# A helical minibinder against a Caenorhabditis CYRI-domain protein

The starting design is a 93-residue minibinder whose three helices lie against a mostly helical surface of a Caenorhabditis CYRIA/CYRIB Rac1 binding domain-containing protein. All structures and outcomes here are computed predictions, untested by experiment.

Target: MQMTAQLDELTGALNLITHPEELSEYNSLVDRFRALTRLLSPIIEMECMSDYDYILEVYDTAFGAGQRVINYDFPVATTKEEFAAMTANLKDVVNRMESVDRVLAFCFRNNFIRFY

Starting design: SPEREGMDNEELLEVLLEEAEEMVEMAQDSIEALEDLIASSDDARHLRGLKRQLRKFKKFLADLEALIEEALETQDAEAFREDVKELNDEMMA

Folding the sequences together gives this model.
Amino acid sequence: MQMTAQLDELTGALNLITHPEELSEYNSLVDRFRALTRLLSPIIEMECMSDYDYILEVYDTAFGAGQRVINYDFPVATTKEEFAAMTANLKDVVNRMESVDRVLAFCFRNNFIRFY
Amino acid sequence: SPEREGMDNEELLEVLLEEAEEMVEMAQDSIEALEDLIASSDDARHLRGLKRQLRKFKKFLADLEALIEEALETQDAEAFREDVKELNDEMMA
């Protein structure tokens, strides 16, 4: 049990070391996914988001999908086809999170100081 | 605000119109992002909610553009400021 989890973790680390060129875009998308998570999580936790529930559900679905790729799919991936599929899935996740960010930017970063 | 107390009507209106144009651009970008989310979604519940939000943003944009036109005609900065404040409060409600 514990041995299997440690082996999966080691396999993921070895994949990064042994396939750097094939995982270059994937690693960039992981960095972007984490950056978007940090940017959006304070907004998502705000009590005033009730009118935006469906936008939040899109975010939650994308966030969960991204975590699944990073935490479950990547540690056990061994083939170029698997790496390509993970990269494509994470790219779709990042695109959706970026769209959520653009929608929420209007709602929460717009500060019309002169109007108030 | 001490800064606003130092502005005459023409100076204030120029600042308010510039900020309103920035808000128009942000609303247009948010509408585009909502349209992208709608195009990529196949969940009927999410689609209904996203489309409701899209209508809300499009109405805000149309109302803001109408207020800008009115301000250009009347040249009344304080009236424009109060009208945009009311519009923004309605959007955030």
């Amino acid at each position: 049990m514990q041995m299997t989890a440690q082996l999966d973790e080691l396999t993921g680390a070895l994949n990064l070391i042994t396939h750097p060129e094939e995982l270059s875009e994937y690693n960039s998308l992981v960095d972007r996914f984490r950056a978007l998570t940090r940017l959006l999580s304070p907004i998502i936790e705000m009590e005033c988001m009730s009118d935006y529930d469906y936008i939040l559900e899109v975010y939650d679905t994308a966030f969960g999908a991204g975590q699944r790729v990073i935490n479950y799919d990547f540690p056990v991936a061994t083939t170029k086809e698997e790496f390509a599929a993970m990269t494509a899935n994470l790219k779709d996740v990042v695109n959706r999170m970026e769209s959520v960010d653009r929608v929420l930017a209007f709602c929460f970063r717009n500060n019309f100081i002169r109007f108030y | 605000s001490p800064e606003r107390e130092g502005m005459d009507n023409e100076e204030l209106l120029e600042v308010l119109l510039e900020e309103a144009e920035e808000m128009v651009e942000m609303a247009q970008d948010s509408i585009e992002a909502l349209e992208d989310l709608i195009a990529s979604s196949d969940d009927a519940r999410h689609l209904r909610g996203l489309k409701r939000q899209l209508r809300k943003f499009k109405k805000f944009l149309a109302d803001l553009e109408a207020l800008i036109e009115e301000a250009l005609e009347t040249q009344d900065a304080e009236a424009f400021r109060e009208d945009v404040k009311e519009l923004n409060d309605e959007m955030m409600a």

Residues belong to the binder unless labelled as the target's. Helix 1 runs from target R114 past target F106 and R102 to target R96. Helix 2 meets target D51, E57 and F106, while helix 3 covers target F115 and Y116. Each round mutates the baseline, the best design so far.

## Round 1: S30->Q + S40->Q

Against the baseline, this pair is predicted to bind far worse. In helix 1, S30 hydrogen-bonds to the backbone of target R102, and S40 to target R96. Glutamine may be too long at one of these sites, but no reliable binding arrangement emerges to show which.

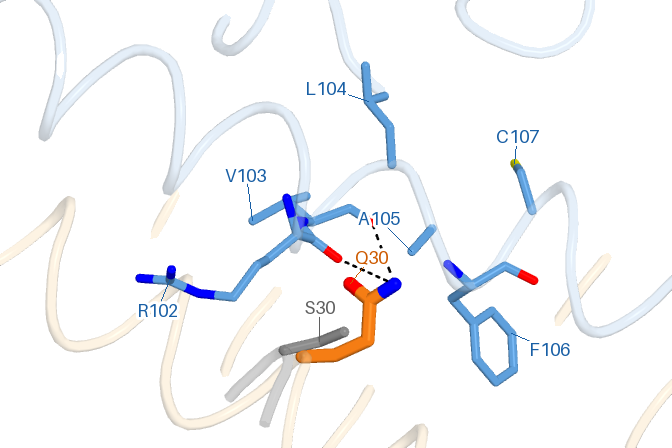
S30->Q near target R102 and F106, with the old side chain gray, the new one orange and target residues blue. Throughout, dashed lines are the polar contacts of just the one model drawn; a bond that most other predictions lack is treated as absent in the text.

## Round 2: M26->L + A33->Y

This variant, set against the baseline, is a far weaker predicted binder. M26 rests on target F106 and N110, and A33 on target S99 and R102. The mutant's placement is uncertain; a tyrosine plausibly overfills the space alanine occupies.

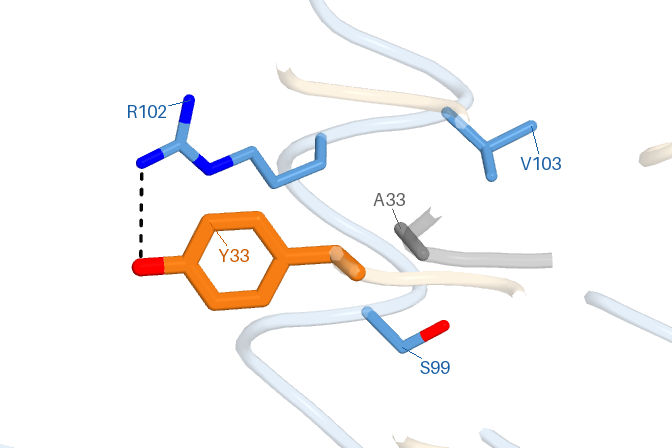
A33->Y beside target S99, R102 and V103.

## Round 3: L16->Y + S30->W

If these mutations go ahead, the baseline is expected to remain much the better binder. L16 originally touches target F115, and the new contacts are unresolved. A second loss involving a larger residue at position 30 suggests little room beside the target backbone.

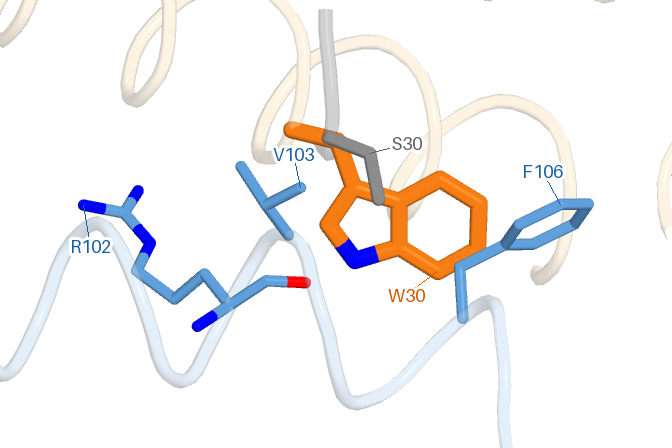
S30->W beside target R102, V103 and F106.

## Round 4: E19->F + F80->I

Swapped into the baseline, this pair impairs predicted binding. E19 in helix 1 lies against target F112 and R114, and F80 in helix 3 against target F115. Without a dependable model of the mutant complex, the lost charge and the smaller side chain at 80 are both suspects.

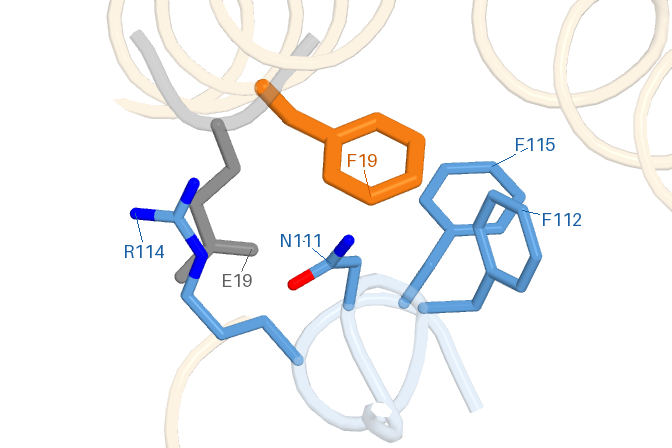
E19->F among target N111, F112, R114 and F115.

## Round 5: E19->I + Q53->R

The computed verdict on this pair is unfavorable. It removes the acid beside target R114 and replaces Q53 of helix 2, which hydrogen-bonds to the backbone of target D51. Either could matter, since the variant cannot be placed with confidence.

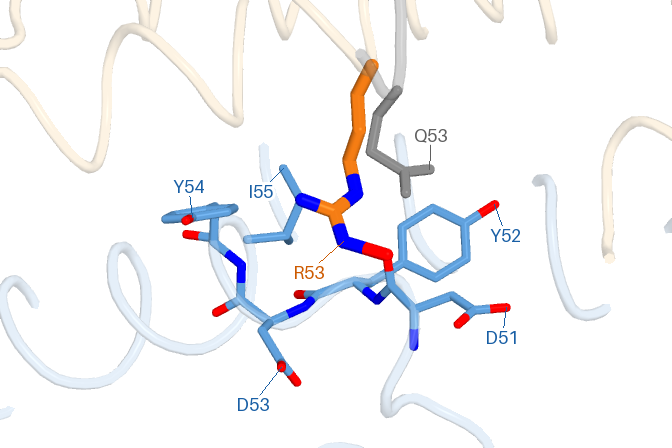
Q53->R beside target D51 through I55.

## Round 6: S30->L + L37->Q

Following these mutations, predicted binding is sharply reduced, and no clear docking emerges. Position 30 again grows, while a polar amide replaces the leucine lying against target R96 and S99. Crowding and lost nonpolar packing may both contribute.

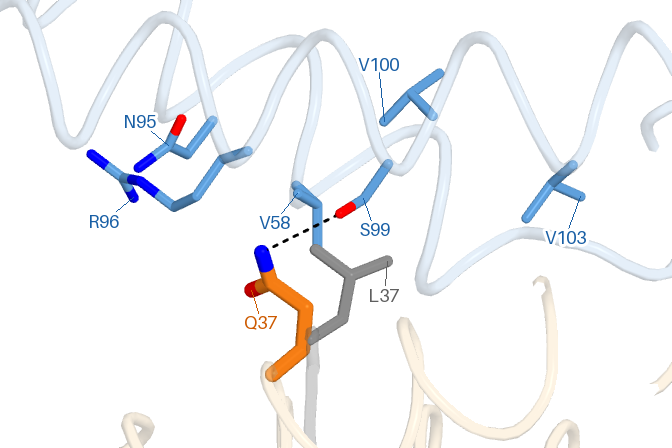
L37->Q near target V58, R96, S99 and V103.

## Round 7: E19->Q + D29->T

Compared with the baseline, this pair is modelled as worse. D29 forms a salt bridge with target R102, and E19 lies by target R114. The new contacts are uncertain, but removing acids near arginines probably costs electrostatic attraction.

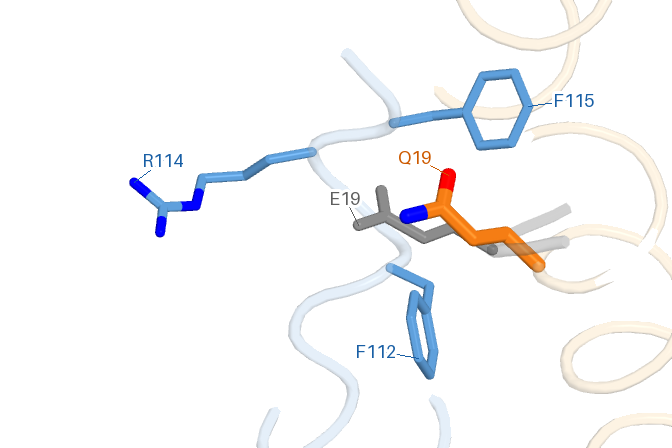
E19->Q beside target F112, R114 and F115.

## Round 8: L34->F + S40->Q

This variant is predicted to bind about as well as the baseline, which stays. F34 keeps leucine's contact with target V103, while Q40 loses the hydrogen bonds to target R96 and only grazes it. That tolerance points toward S30->Q as the main problem in round 1.

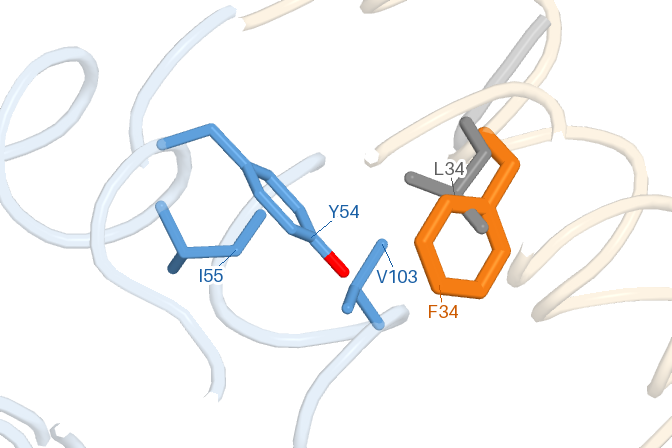
L34->F near target Y54, I55 and V103.

## Round 9: L37->Q + D89->G

If this pair goes in, the baseline is expected to stay the better binder. Position 37 again turns polar, and glycine removes the side chain that hydrogen-bonds to target Y116. Glycine may also loosen helix 3, though the modelled complex is too uncertain to tell.

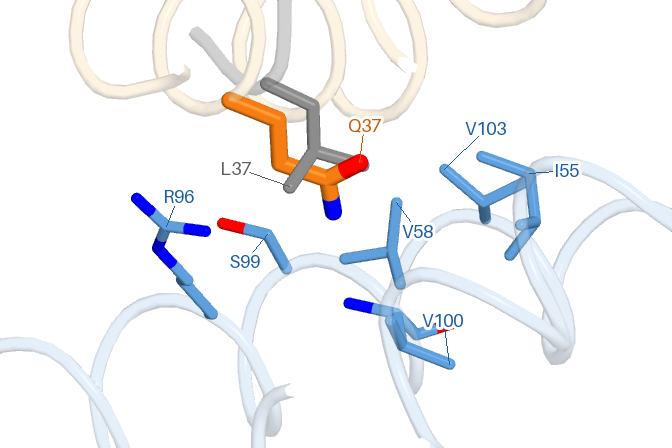
L37->Q among target I55, V58, R96 and S99.

## Round 10: R4->Y + E19->Y

Swapped into the baseline, this pair greatly boosts predicted binding. In the N-terminal loop, Y4 keeps the hydrogen bond to the backbone of target R114 while removing a positive charge beside that arginine. Y19 lies against target N111, R114 and F115, and its backbone hydrogen-bonds to target N111.

Nearby, E3 gains a salt bridge with target R114, and E22 a hydrogen bond to target N111. Relieved repulsion and broader packing are both plausible causes. Both mutations enter the baseline.

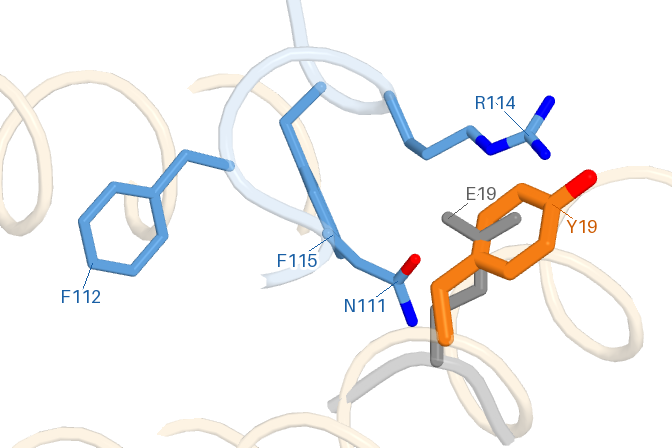
E19->Y among target N111, F112, R114 and F115.

## Round 11: Y19->E + F57->V

The predicted effect of this pair on binding is favorable. Restored E19 gives up target N111 but forms a salt bridge with target R114. In helix 2, F57 touches target V103, F106 and C107, whereas valine reaches only target F106, so its contacts offer no obvious reason for a gain. Both mutations are carried forward with Y4; tyrosine at 19 is evidently dispensable here.

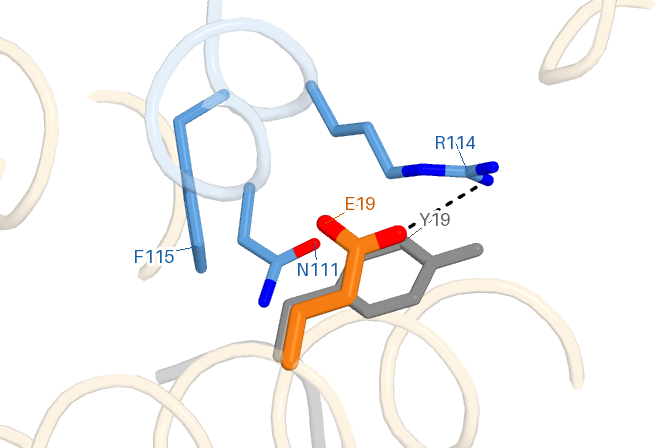
Y19->E beside target N111, R114 and F115.

## Round 12: M23->I + N88->S

Following these mutations, predicted binding is essentially unaltered. I23 retains methionine's contacts with target F112 and F115 and adds target N111. S88 still touches target F112 but loses hydrogen bonds to target R109 and Y116. Gains and losses may cancel, and neither mutation is kept.

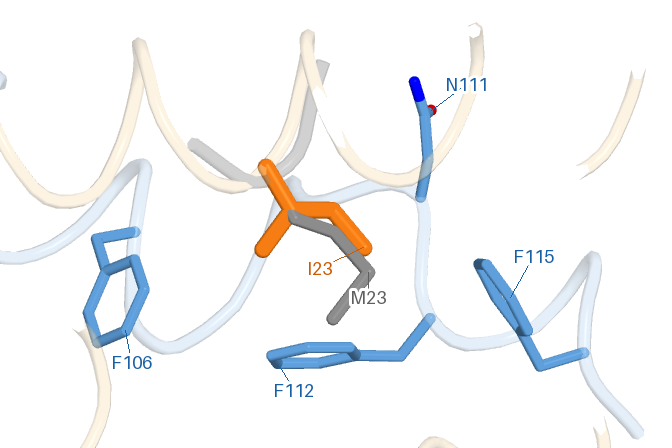
M23->I among target F106, N111, F112 and F115.

## Round 13: L34->Q + L37->Q

Against the baseline, this pair is computed to bind worse. The leucines cover target V103, R96 and S99. With glutamines the binder sits differently, Q37 hydrogen-bonding to target E57 and Q34 scarcely reaching it. This stretch of helix 1 seems to need a nonpolar face.

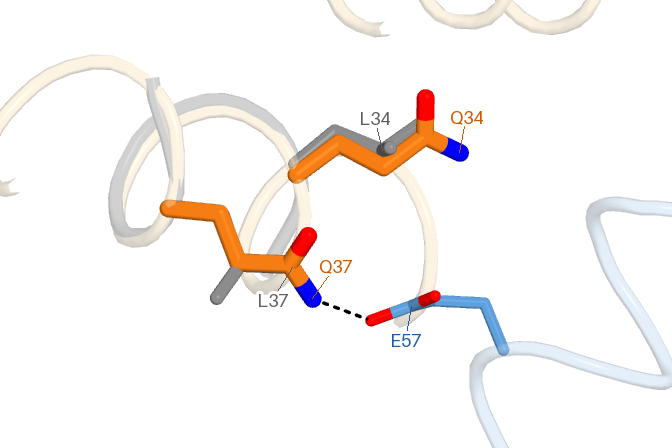
L34->Q and L37->Q near target E57, with the old binder laid onto the new pose.

## Round 14: A27->Y + Q53->R

Set against the baseline, this variant is a roughly equivalent predicted binder. It docks differently: position 27 moves from target F106 to target Y54, and position 53 trades target Y54 for salt bridges with target D53 and E57. Arginine suits those acids, but the baseline stands.

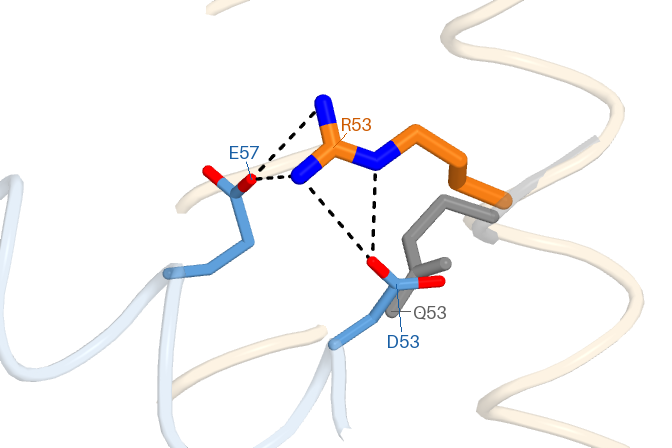
Q53->R near target D53 and E57, with the old binder laid onto the new pose.

## Round 15: E19->D + H46->Q

If these mutations go ahead, the baseline is predicted to be outperformed. The shorter D19 preserves the salt bridge with target R114. Q46 in helix 2 still rests on target E57 and V58, but its hydrogen bond moves from target E57 to target T61. V15 and L16 also gain contact with target R114, and L37 with target V58, suggesting a snugger fit at both ends. The pair joins the baseline.

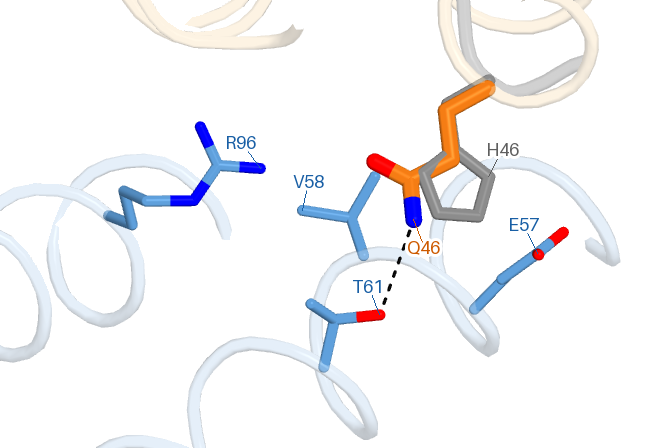
H46->Q among target E57, V58, T61 and R96.

## Round 16: E32->D + Q53->M

Introduced into the baseline, this pair weakens modelled binding. D32 loses glutamate's salt bridge with target R102, perhaps for lack of reach, and position 53 moves from target Y54 to target V103. The binder shifts, and V15 and L16 lose their hold on target R114.

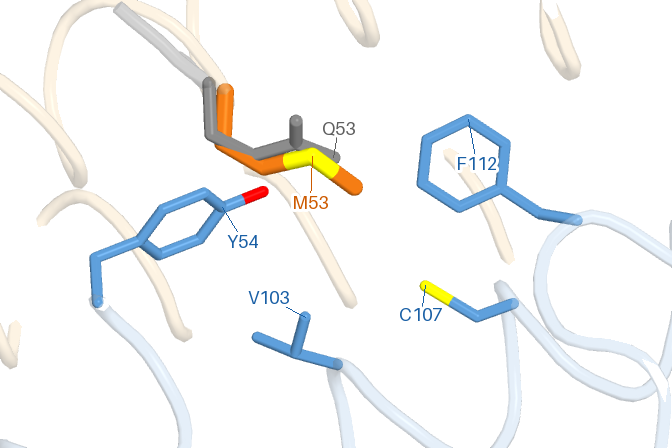
Q53->M near target Y54, V103, C107 and F112.

## Round 17: V15->A + D89->R

The computed call on this pair is unfavorable. V15 touches target R114 and D89 hydrogen-bonds to target Y116, but neither replacement holds a lasting contact. Alanine is probably too short, and arginine cannot accept a hydrogen bond as aspartate does.

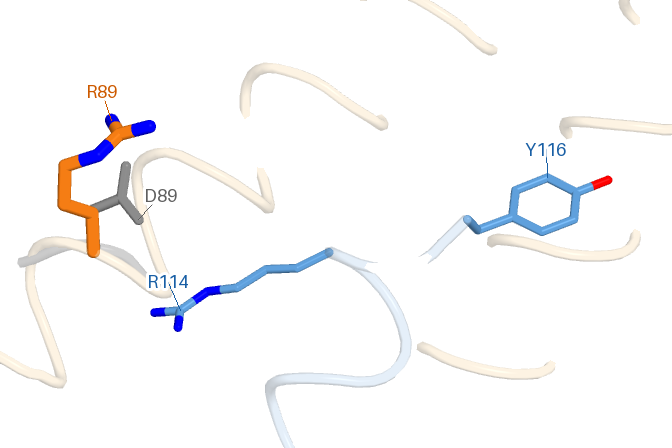
D89->R near target R114 and Y116.

## Round 18: E32->Q + N88->Q

Following these mutations, predicted binding is reduced. Q32 has glutamate's length without its charge and loses target R102. Q88 exchanges hydrogen bonds to target R109 and Y116 for bonding to target N110. As in round 16, V15 and L16 lose target contacts, so the cost may extend beyond the mutated sites.

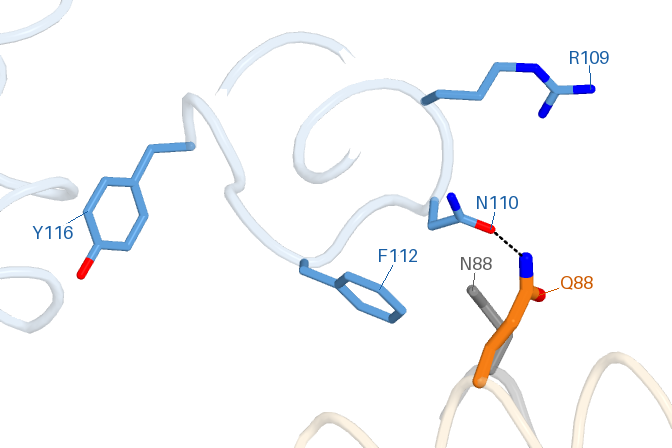
N88->Q among target R109, N110, F112 and Y116.

## The final design: R4->Y + E19->D + H46->Q + F57->V

The round 15 design is the best overall, with a confidently modelled interface and far better predicted binding than the start.

Final sequence: SPEYEGMDNEELLEVLLEDAEEMVEMAQDSIEALEDLIASSDDARQLRGLKRQLRKVKKFLADLEALIEEALETQDAEAFREDVKELNDEMMA

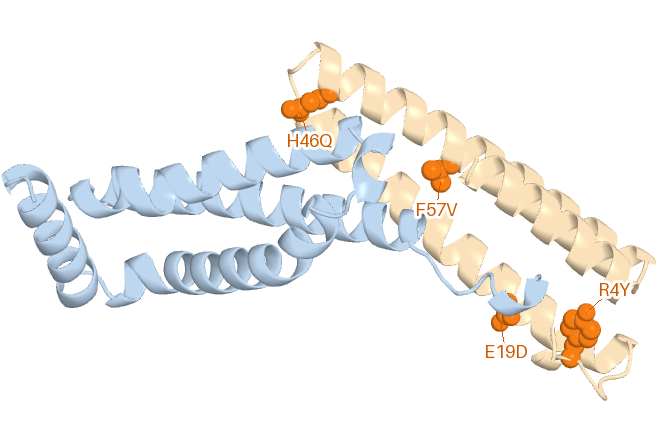
The final complex, with the target pale blue, the binder pale orange and side chains that differ from the start as orange spheres.

## What this target wants

The predictions favor nonpolar cover for the target's hydrophobic residues. L16, M23, F80 and V84 surround target F115; M26, A27, V57, F60 and M91 meet target F106; and L34 and L37 cover target V103 and V58.

Around this core, they favor acids facing arginines: D19 for target R114, and D29 and E32 for target R102. Hydrogen-bonding side chains complete the interface, Q46 to target T61 and D89 to target Y116. The better designs also have an uncharged residue at position 4, although Y4 makes no steady contact in the final complex.

The predictions disfavor bulk at positions 30 and 33, glutamine at 37, shortening or neutralizing E32, and losing the acid at 89. Because every mutation comes paired with another, each of these preferences remains an inference.